# An antibody Fv against a zinc-finger protein, one substitution at a time

The starting design is an antibody Fv that sits across the loops of its target, a transcription factor zinc-finger domain-containing protein. Its heavy chain covers a cysteine-rich patch, while its light chain follows a stretch near the end of the target sequence.

Target sequence: MKVLYKANDKLQFELEGSGQKEIFKELALIQEIFGEAKCGMCGSTNIKFVVRNVDGNDYYELRCSDCGAILAFGQHKKGGTLFPKRKDDNGNYLPHSGWHKWTKDKE

Starting design: VH: EVQLVQSGAEVKKPGSSVKVSCKASGGTFSAYAISWVRQAPGQGLEWMGVIFPKTGKANYAQKFQGRVTITADESTSTAYMELSSLRSEDTAVYYCARALKESGSFDLLGYWGQGTLVTVSS VL: NFMLTQPHSVSESPGKTVTISCTRSSGSISKTYVQWYQQRPGSAPTTVIYDDKKRRSGVPDRFSGSIDSSSNSASLTISGLKTEDEADYYCQSEEIYYVDVVFGGGTKLTVL

The two are predicted to dock like this:
Amino acid sequence: MKVLYKANDKLQFELEGSGQKEIFKELALIQEIFGEAKCGMCGSTNIKFVVRNVDGNDYYELRCSDCGAILAFGQHKKGGTLFPKRKDDNGNYLPHSGWHKWTKDKE
Amino acid sequence: EVQLVQSGAEVKKPGSSVKVSCKASGGTFSAYAISWVRQAPGQGLEWMGVIFPKTGKANYAQKFQGRVTITADESTSTAYMELSSLRSEDTAVYYCARALKESGSFDLLGYWGQGTLVTVSS
Amino acid sequence: NFMLTQPHSVSESPGKTVTISCTRSSGSISKTYVQWYQQRPGSAPTTVIYDDKKRRSGVPDRFSGSIDSSSNSASLTISGLKTEDEADYYCQSEEIYYVDVVFGGGTKLTVL
Repeated sequence: MKVLYKANDKLQFELEGSGQKEIFKELALIQEIFGEAKCGMCGSTNIKFVVRNVDGNDYYELRCSDCGAILAFGQHKKGGTLFPKRKDDNGNYLPHSGWHKWTKDKE
Repeated sequence: EVQLVQSGAEVKKPGSSVKVSCKASGGTFSAYAISWVRQAPGQGLEWMGVIFPKTGKANYAQKFQGRVTITADESTSTAYMELSSLRSEDTAVYYCARALKESGSFDLLGYWGQGTLVTVSS
Repeated sequence: NFMLTQPHSVSESPGKTVTISCTRSSGSISKTYVQWYQQRPGSAPTTVIYDDKKRRSGVPDRFSGSIDSSSNSASLTISGLKTEDEADYYCQSEEIYYVDVVFGGGTKLTVL
């Protein structure tokens, strides 16, 4: 089974799987990572994928090129797949779909 | 020179609406967030909301959600704040303020309009 | 989410030094930038200090800003006080997760 999926205006994925459940799982992962269309703070579509390496650790982010806000990604404990950080440390949903301002950089 | 010029003072009755304008000159209008801040007589500064003119997206302080509308017209370099269902406690000087920087610090209110007194009386 | 607490008023003689405090109630003040605004009677606010300690163009070097992480506070220090420094001073700290702008309650500075 082969499926073409357009995740947003800039990205298209070709999926190939042996069955409906496999394709469904892959679509769900793609939507969670690549389905972000607009900055949650200013509404801009000028979004960049950014990977920062700090002390040997990779941090996966989307960055708005217009207002500078970011959406950080966490990693699932199993499989290491990415997910957008939508919740605070207490499990409450963050405003702006998890997009937040820059903090002071150490460097 | 960045300059923000606001519309003149207004006297309003309770239950009505007011729309204050803020015309910006100097610099690229759409690149900078514009906030609205009010100050009741003898009181401190109170943030009301912000607009990002490039996208037209506005965000409002929870206290004003449902009563305030902030818009921007890029062609005239003018931002507007409209406050509805006016009450006597809405009597204040209303300021527009432009961010100093394009990105990363739209909280930094670098340029301020002269203020617009809105008086709500019965 | 958080409050910024300033003294209601401070006073000092010309030529002396005053410090205006700004204490943040929750979240670390050191993770975000603090701004200071000056408002003379009958006038709009103006920005005097930004990014914790940077002076706006035209602001005398006798104005300075600082951060104290241990007390979770910011300070505006004005040395060599002049009568023209009489104004209300507002601090502002950033919300990281909200677009909101949070002001302190303001401090009236009197130069005796």

All structures here are predicted, and every verdict on binding is computed from them rather than measured. Numbering runs sequentially along each chain, not by an antibody scheme.

In CDR-H2, heavy Phe52 rests against target Cys42, and heavy Lys54 pairs with target Asp66. In CDR-H3, heavy Phe106 touches target Met41, Cys67 and Lys101, and heavy Asp107 forms a salt bridge with that lysine. CDR-L3 lies along target Leu94, Pro95, His96 and His100. Target Lys104 meets the backbone of CDR-L1 and the charge of light Asp52.

Each step makes one substitution in the parent sequence, meaning the best design so far.

## The light chain along the target's tail

Would light p.Val99Ile help or hurt the interaction? Neither, really, according to the prediction. In CDR-L3, valine touches target His96, and the longer isoleucine also reaches target Met41, whose backbone gains a hydrogen bond from heavy Lys57. The added contact brings no clear benefit, so valine stays.

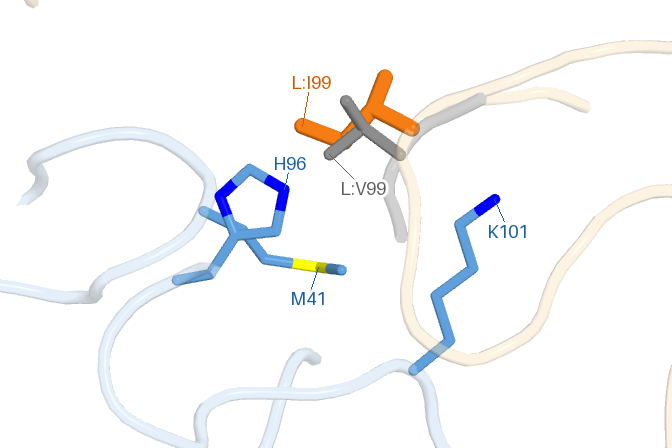
Light p.Val99Ile, with the old side chain in gray, the new one in orange, and target Met41, His96 and Lys101 in blue. Here and below, any dashes link polar atoms that lie close in one sampled model; some don't hold up in repeat predictions, and the text doesn't count them.

What would you expect light p.Thr32Leu to do to binding? Probably strengthen it, the model says. This CDR-L1 position trades a backbone hydrogen bond to target Lys104 for contact with target Thr103, and light Glu94 gains a salt bridge to target Lys101. Leucine may offer a better nonpolar partner for the methyl group of Thr103. The substitution joins the parent sequence.

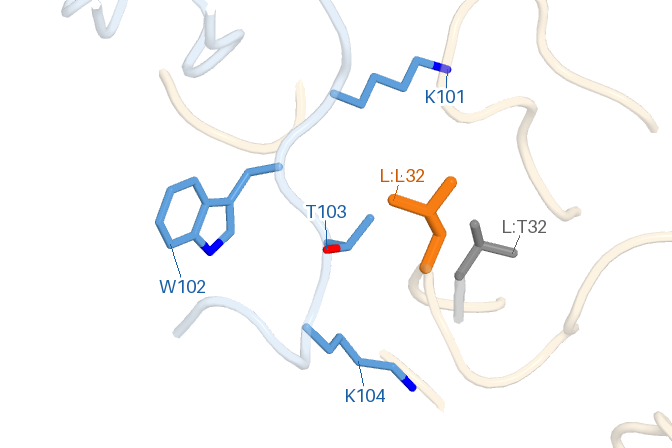
Light p.Thr32Leu beside target Lys101, Trp102, Thr103 and Lys104.

Should light p.Tyr33Arg go into an affinity-maturation round? It is optional, since predicted binding seems unaffected. The CDR-L1 tyrosine lies against target Lys104 and hydrogen-bonds to target Glu107, whereas arginine only grazes the like-charged lysine. The light Glu94 salt bridge also disappears. Perhaps in compensation, heavy Ser103 meets target Asp66 and the backbone of light Leu32 bonds to Lys104. Tyrosine is retained.

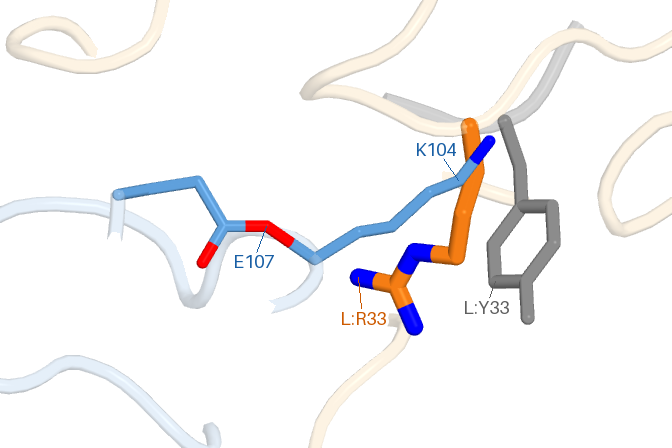
Light p.Tyr33Arg with target Lys104 and Glu107.

Does binding rise after light p.Tyr33Met? No, it is predicted to stay flat. Methionine still lies against target Lys104, whose hydrocarbon stem suits a nonpolar neighbour, but lacks tyrosine's hydrogen bond to target Glu107. Together with the arginine result, this suggests that the bond matters little. The parent sequence is unchanged.

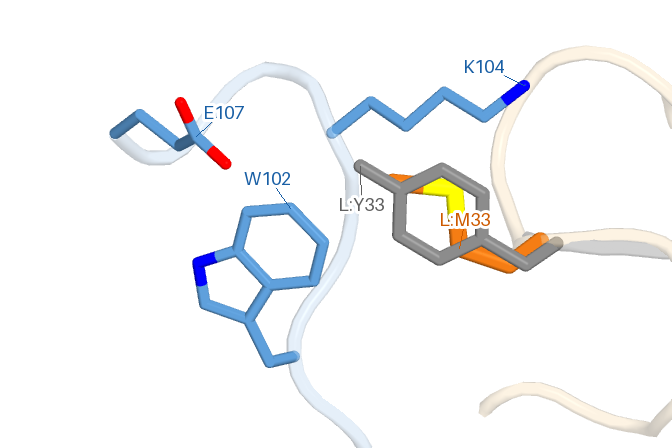
Light p.Tyr33Met near target Trp102, Lys104 and Glu107.

How should light p.Tyr98Ile rank against the parent sequence? Level with it in computed binding, so it is not adopted. Either side chain at this CDR-L3 position covers the nonpolar ring of target Pro95, although the backbone bond to target Lys101 goes with the substitution. Heavy Asp107 also loses its salt bridge to Lys101, heavy Phe106 leaves target Cys67, and light Val99 leaves target His96. Only heavy Ser103 gains a contact, with target Asp66, so the contacts do not readily explain the tie.

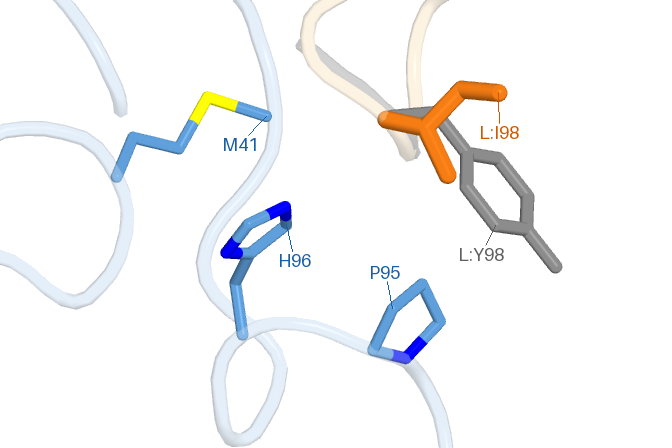
Light p.Tyr98Ile with target Met41, Pro95 and His96.

Is light p.Ser30Leu a help or a hindrance? Neither, in the model, and serine stays. Both residues hydrogen-bond to target Lys104 through the CDR-L1 backbone. A main-chain bond needs no particular side chain, which probably explains why a small polar residue and a larger greasy one fare alike.

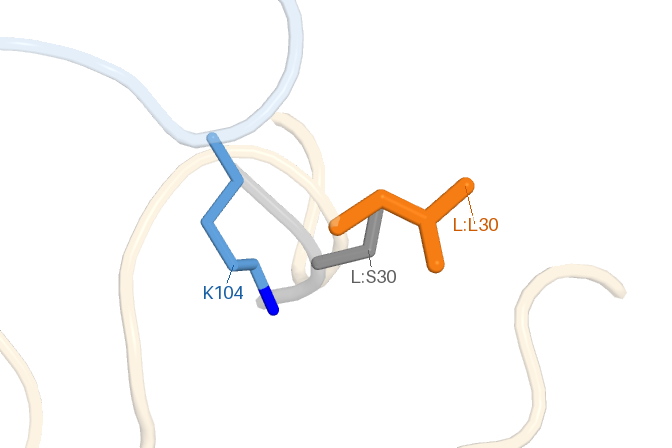
Light p.Ser30Leu next to target Lys104.

## CDR-H2 and CDR-L2

What effect on binding would you expect from heavy p.Lys57Met? Probably none, going by the prediction. The CDR-H2 lysine leans on target Met41 and Cys42, and methionine shifts that contact to Cys42 and Gly43. Both side chains are long and flexible, and the lysine has no salt bridge to lose, so its charge appears dispensable. The parent sequence keeps lysine.

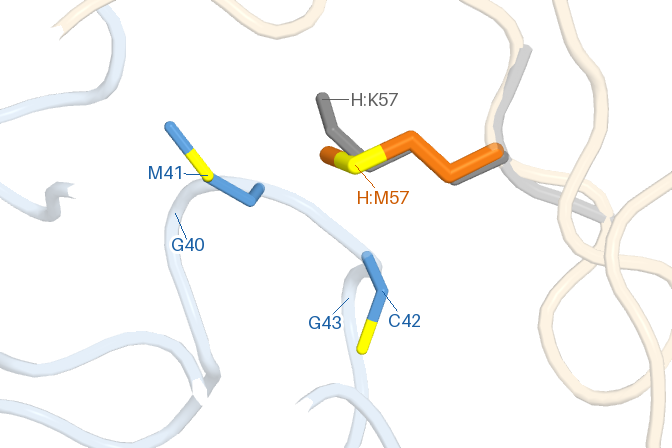
Heavy p.Lys57Met alongside target Gly40, Met41, Cys42 and Gly43.

Does light p.Asp52Tyr belong in an affinity-maturation round? No, it seems to undermine modelled binding and is dropped. The CDR-L2 aspartate forms a salt bridge with target Lys104, which the neutral tyrosine merely brushes. Light Asp51 takes over the pairing, but light Ser30 loses its backbone bond to the lysine and heavy Phe106 comes away from target Cys67. The neighbouring acid looks like an incomplete replacement.

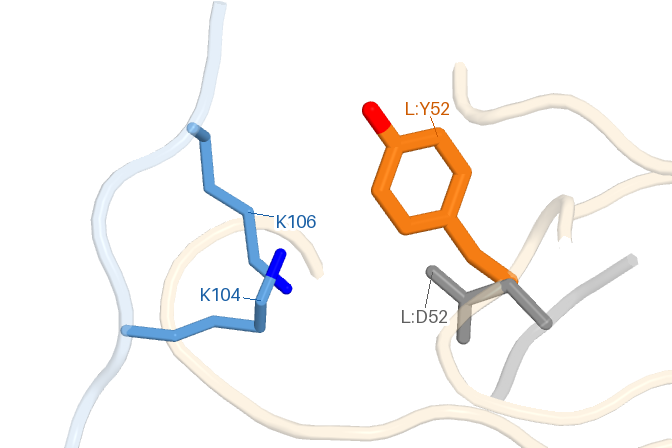
Light p.Asp52Tyr with target Lys104 and Lys106.

Will binding rise with heavy p.Phe52Ile? No, it is predicted to fall sharply, and phenylalanine stays. Isoleucine still touches target Cys42 from CDR-H2. Farther away, heavy Asp107 loses its salt bridge to target Lys101, and light Val99 loses both its contact with target His96 and its backbone bond to Lys101. Similar losses are tolerated with light p.Tyr98Ile, so they hardly account for so large a drop. The flat ring may seat the Fv on the cysteine-rich patch in a way that a branched side chain cannot.

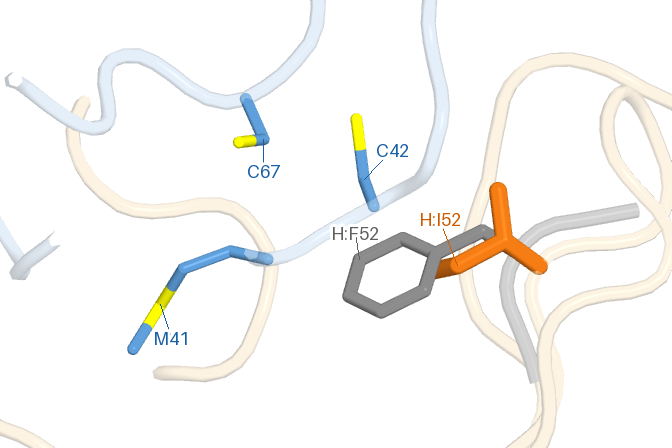
Heavy p.Phe52Ile with target Met41, Cys42 and Cys67.

## CDR-L3 and CDR-H3

Where should light p.Val101Ala rank relative to the parent sequence? Above it in predicted binding. Neither residue at this CDR-L3 position keeps up any contact with the target, and the one difference elsewhere is that light Val99 leaves target His96. The contacts therefore do not explain the gain, though a smaller side chain might let the loop settle more comfortably. Light Ala101 is carried forward alongside light Leu32.

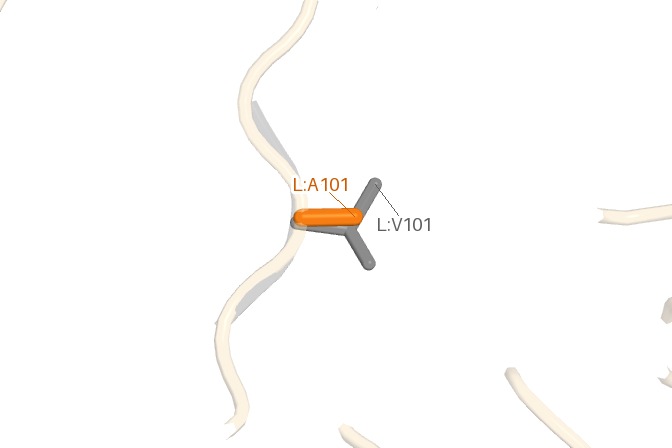
Light p.Val101Ala, with no target residue close enough to be drawn.

Would heavy p.Ser103Ile help or hurt? It is predicted to make no real difference. Serine and isoleucine both just skim target Ser65, Asp66, Cys67 and Gly68 from CDR-H3, so the extra hydrophobic bulk apparently finds no pocket. Light Lys31 slips off target Thr103, and light Val99 loses its backbone bond to target Lys101, without evident cost. Serine remains.

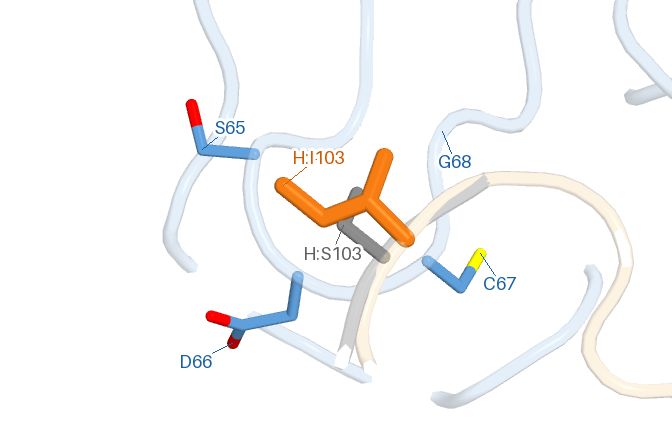
Heavy p.Ser103Ile beside target Ser65, Asp66, Cys67 and Gly68.

What, if anything, should light p.Val99Gln do to binding? Probably weaken it, the model indicates, so it is set aside. In the current parent sequence, valine touches target Met41 and bonds through its backbone to target Lys101. Glutamine keeps only the Met41 contact. Backbone bonds also vanish between light Asp100 and target Lys101 and between heavy Gly104 and target Cys67, while heavy Phe106 leaves Met41. A long polar side chain may be awkward beside a methionine that both chains approach.

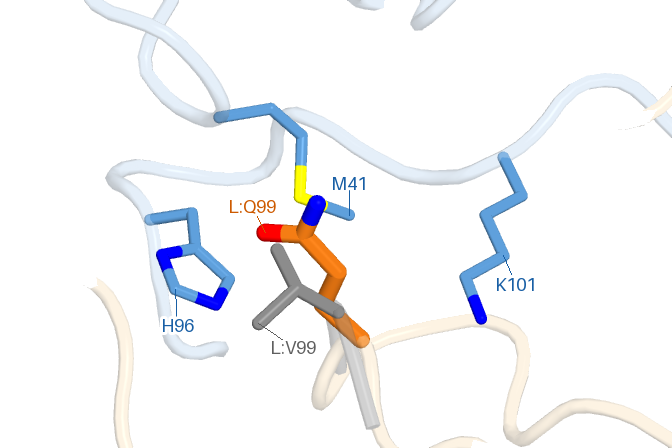
Light p.Val99Gln with target Met41, His96 and Lys101.

## Around the target's lysines

Should light p.Asp52Leu be taken into affinity maturation? No, it is predicted to damage binding badly. Leucine is close to aspartate in shape but uncharged, and the salt bridge to target Lys104 gives way to no lasting contact at all. Light Lys31 and Leu32 leave target Thr103, and light Val99 loses its backbone bond to target Lys101, although heavy Ser103 gains contact with target Cys67. No neighbouring acid steps in as it does for tyrosine, which may explain the heavier penalty. Aspartate stays.

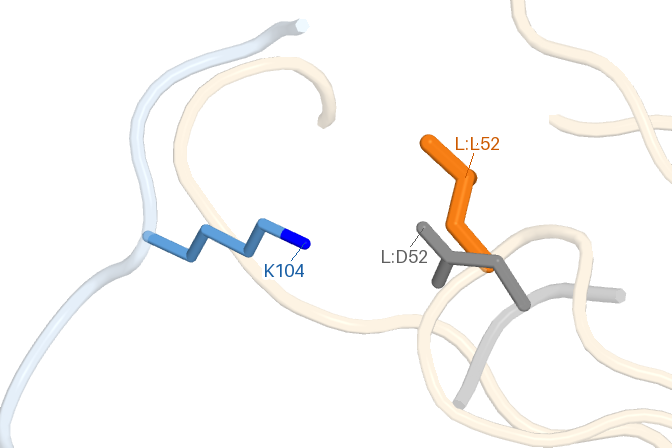
Light p.Asp52Leu near target Lys104.

Does binding go up after light p.Glu95Asp? No, computed binding falls, and glutamate is kept. The substitution shortens a CDR-L3 side chain while preserving both its charge and the backbone bond to target Lys101. Nearby, light Asp100 loses its own backbone bond to that lysine, and light Val99 regains target His96. The cause is unclear from these contacts, but an indirect effect on loop shape is plausible.

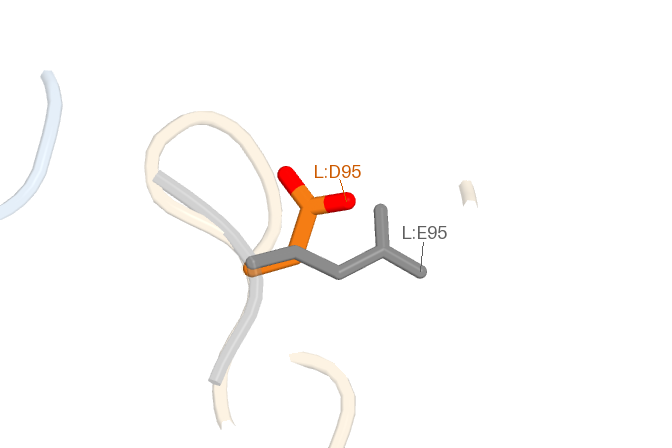
Light p.Glu95Asp, with no target residue near enough to appear.

How should light p.Val99Gly be placed against the parent sequence? Above it for predicted binding, so glycine is adopted. Valine rests on target Met41 and bonds through its backbone to target Lys101, while glycine scarcely reaches either. The backbone of light Tyr98 switches its hydrogen bond from Lys101 to target His96, and heavy Asn59 also meets that histidine. Backbone bonds from light Glu95 to Lys101 and from heavy Gly104 to target Cys67 are lost. With isoleucine neutral on an earlier parent sequence and glutamine unfavorable, room or flexibility seems more useful here than side-chain contact.

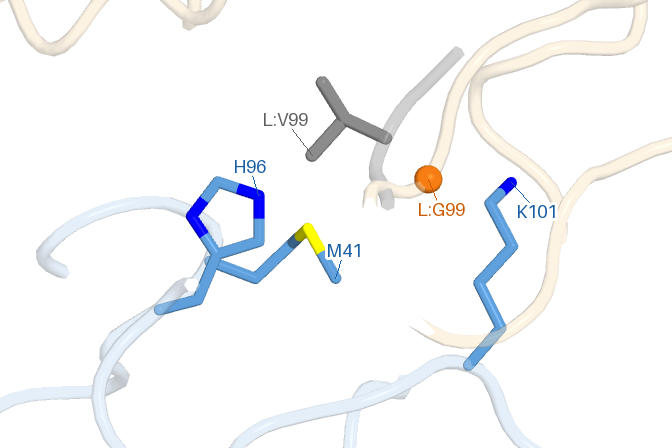
Light p.Val99Gly with target Met41, His96 and Lys101.

## The interface as a whole

The best design overall combines light p.Thr32Leu, p.Val99Gly and p.Val101Ala with an unchanged heavy chain. Its predicted binding is far better than that of the starting design, and its interface is modelled with confidence.

Final design: VH: EVQLVQSGAEVKKPGSSVKVSCKASGGTFSAYAISWVRQAPGQGLEWMGVIFPKTGKANYAQKFQGRVTITADESTSTAYMELSSLRSEDTAVYYCARALKESGSFDLLGYWGQGTLVTVSS VL: NFMLTQPHSVSESPGKTVTISCTRSSGSISKLYVQWYQQRPGSAPTTVIYDDKKRRSGVPDRFSGSIDSSSNSASLTISGLKTEDEADYYCQSEEIYYGDAVFGGGTKLTVL

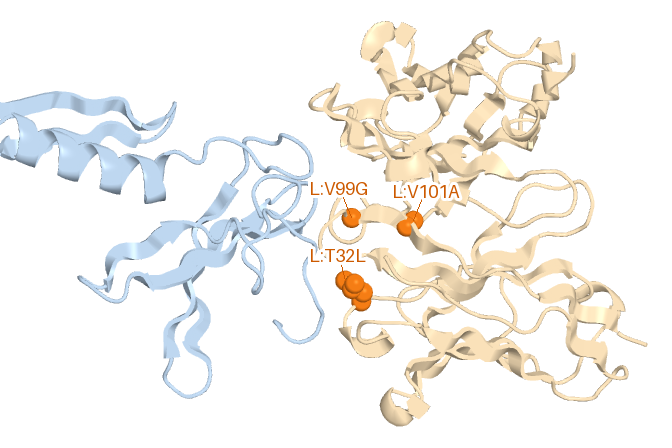
The final complex, with the target in pale blue, the binder in pale orange, and the side chains that differ from the start as orange spheres.

The predictions favor a binder that meets the target's lysines with acids. The clearest case is light Asp52 opposite target Lys104, where both uncharged replacements fare worse. Heavy Asp107 and light Glu94 pair with target Lys101, though each bridge can lapse without a clear penalty.

On the cysteine-rich patch, the predictions favor the aromatic heavy Phe52 against target Cys42. Heavy Lys54 and Phe106 and light Ile96 and Tyr97 also carry the modelled interface, but no substitution tests them. Light 32 does better with a nonpolar leucine against target Thr103, and CDR-L3 does better with small residues: glycine at light 99 and alanine at light 101. Light 30, 33 and 98 and heavy 57 and 103 tolerate the replacements tried without gaining from them.

The changes to avoid, by these predictions, are removing the charge at light 52, trading the ring at heavy 52 for isoleucine, putting a long polar side chain at light 99, and shortening light Glu95.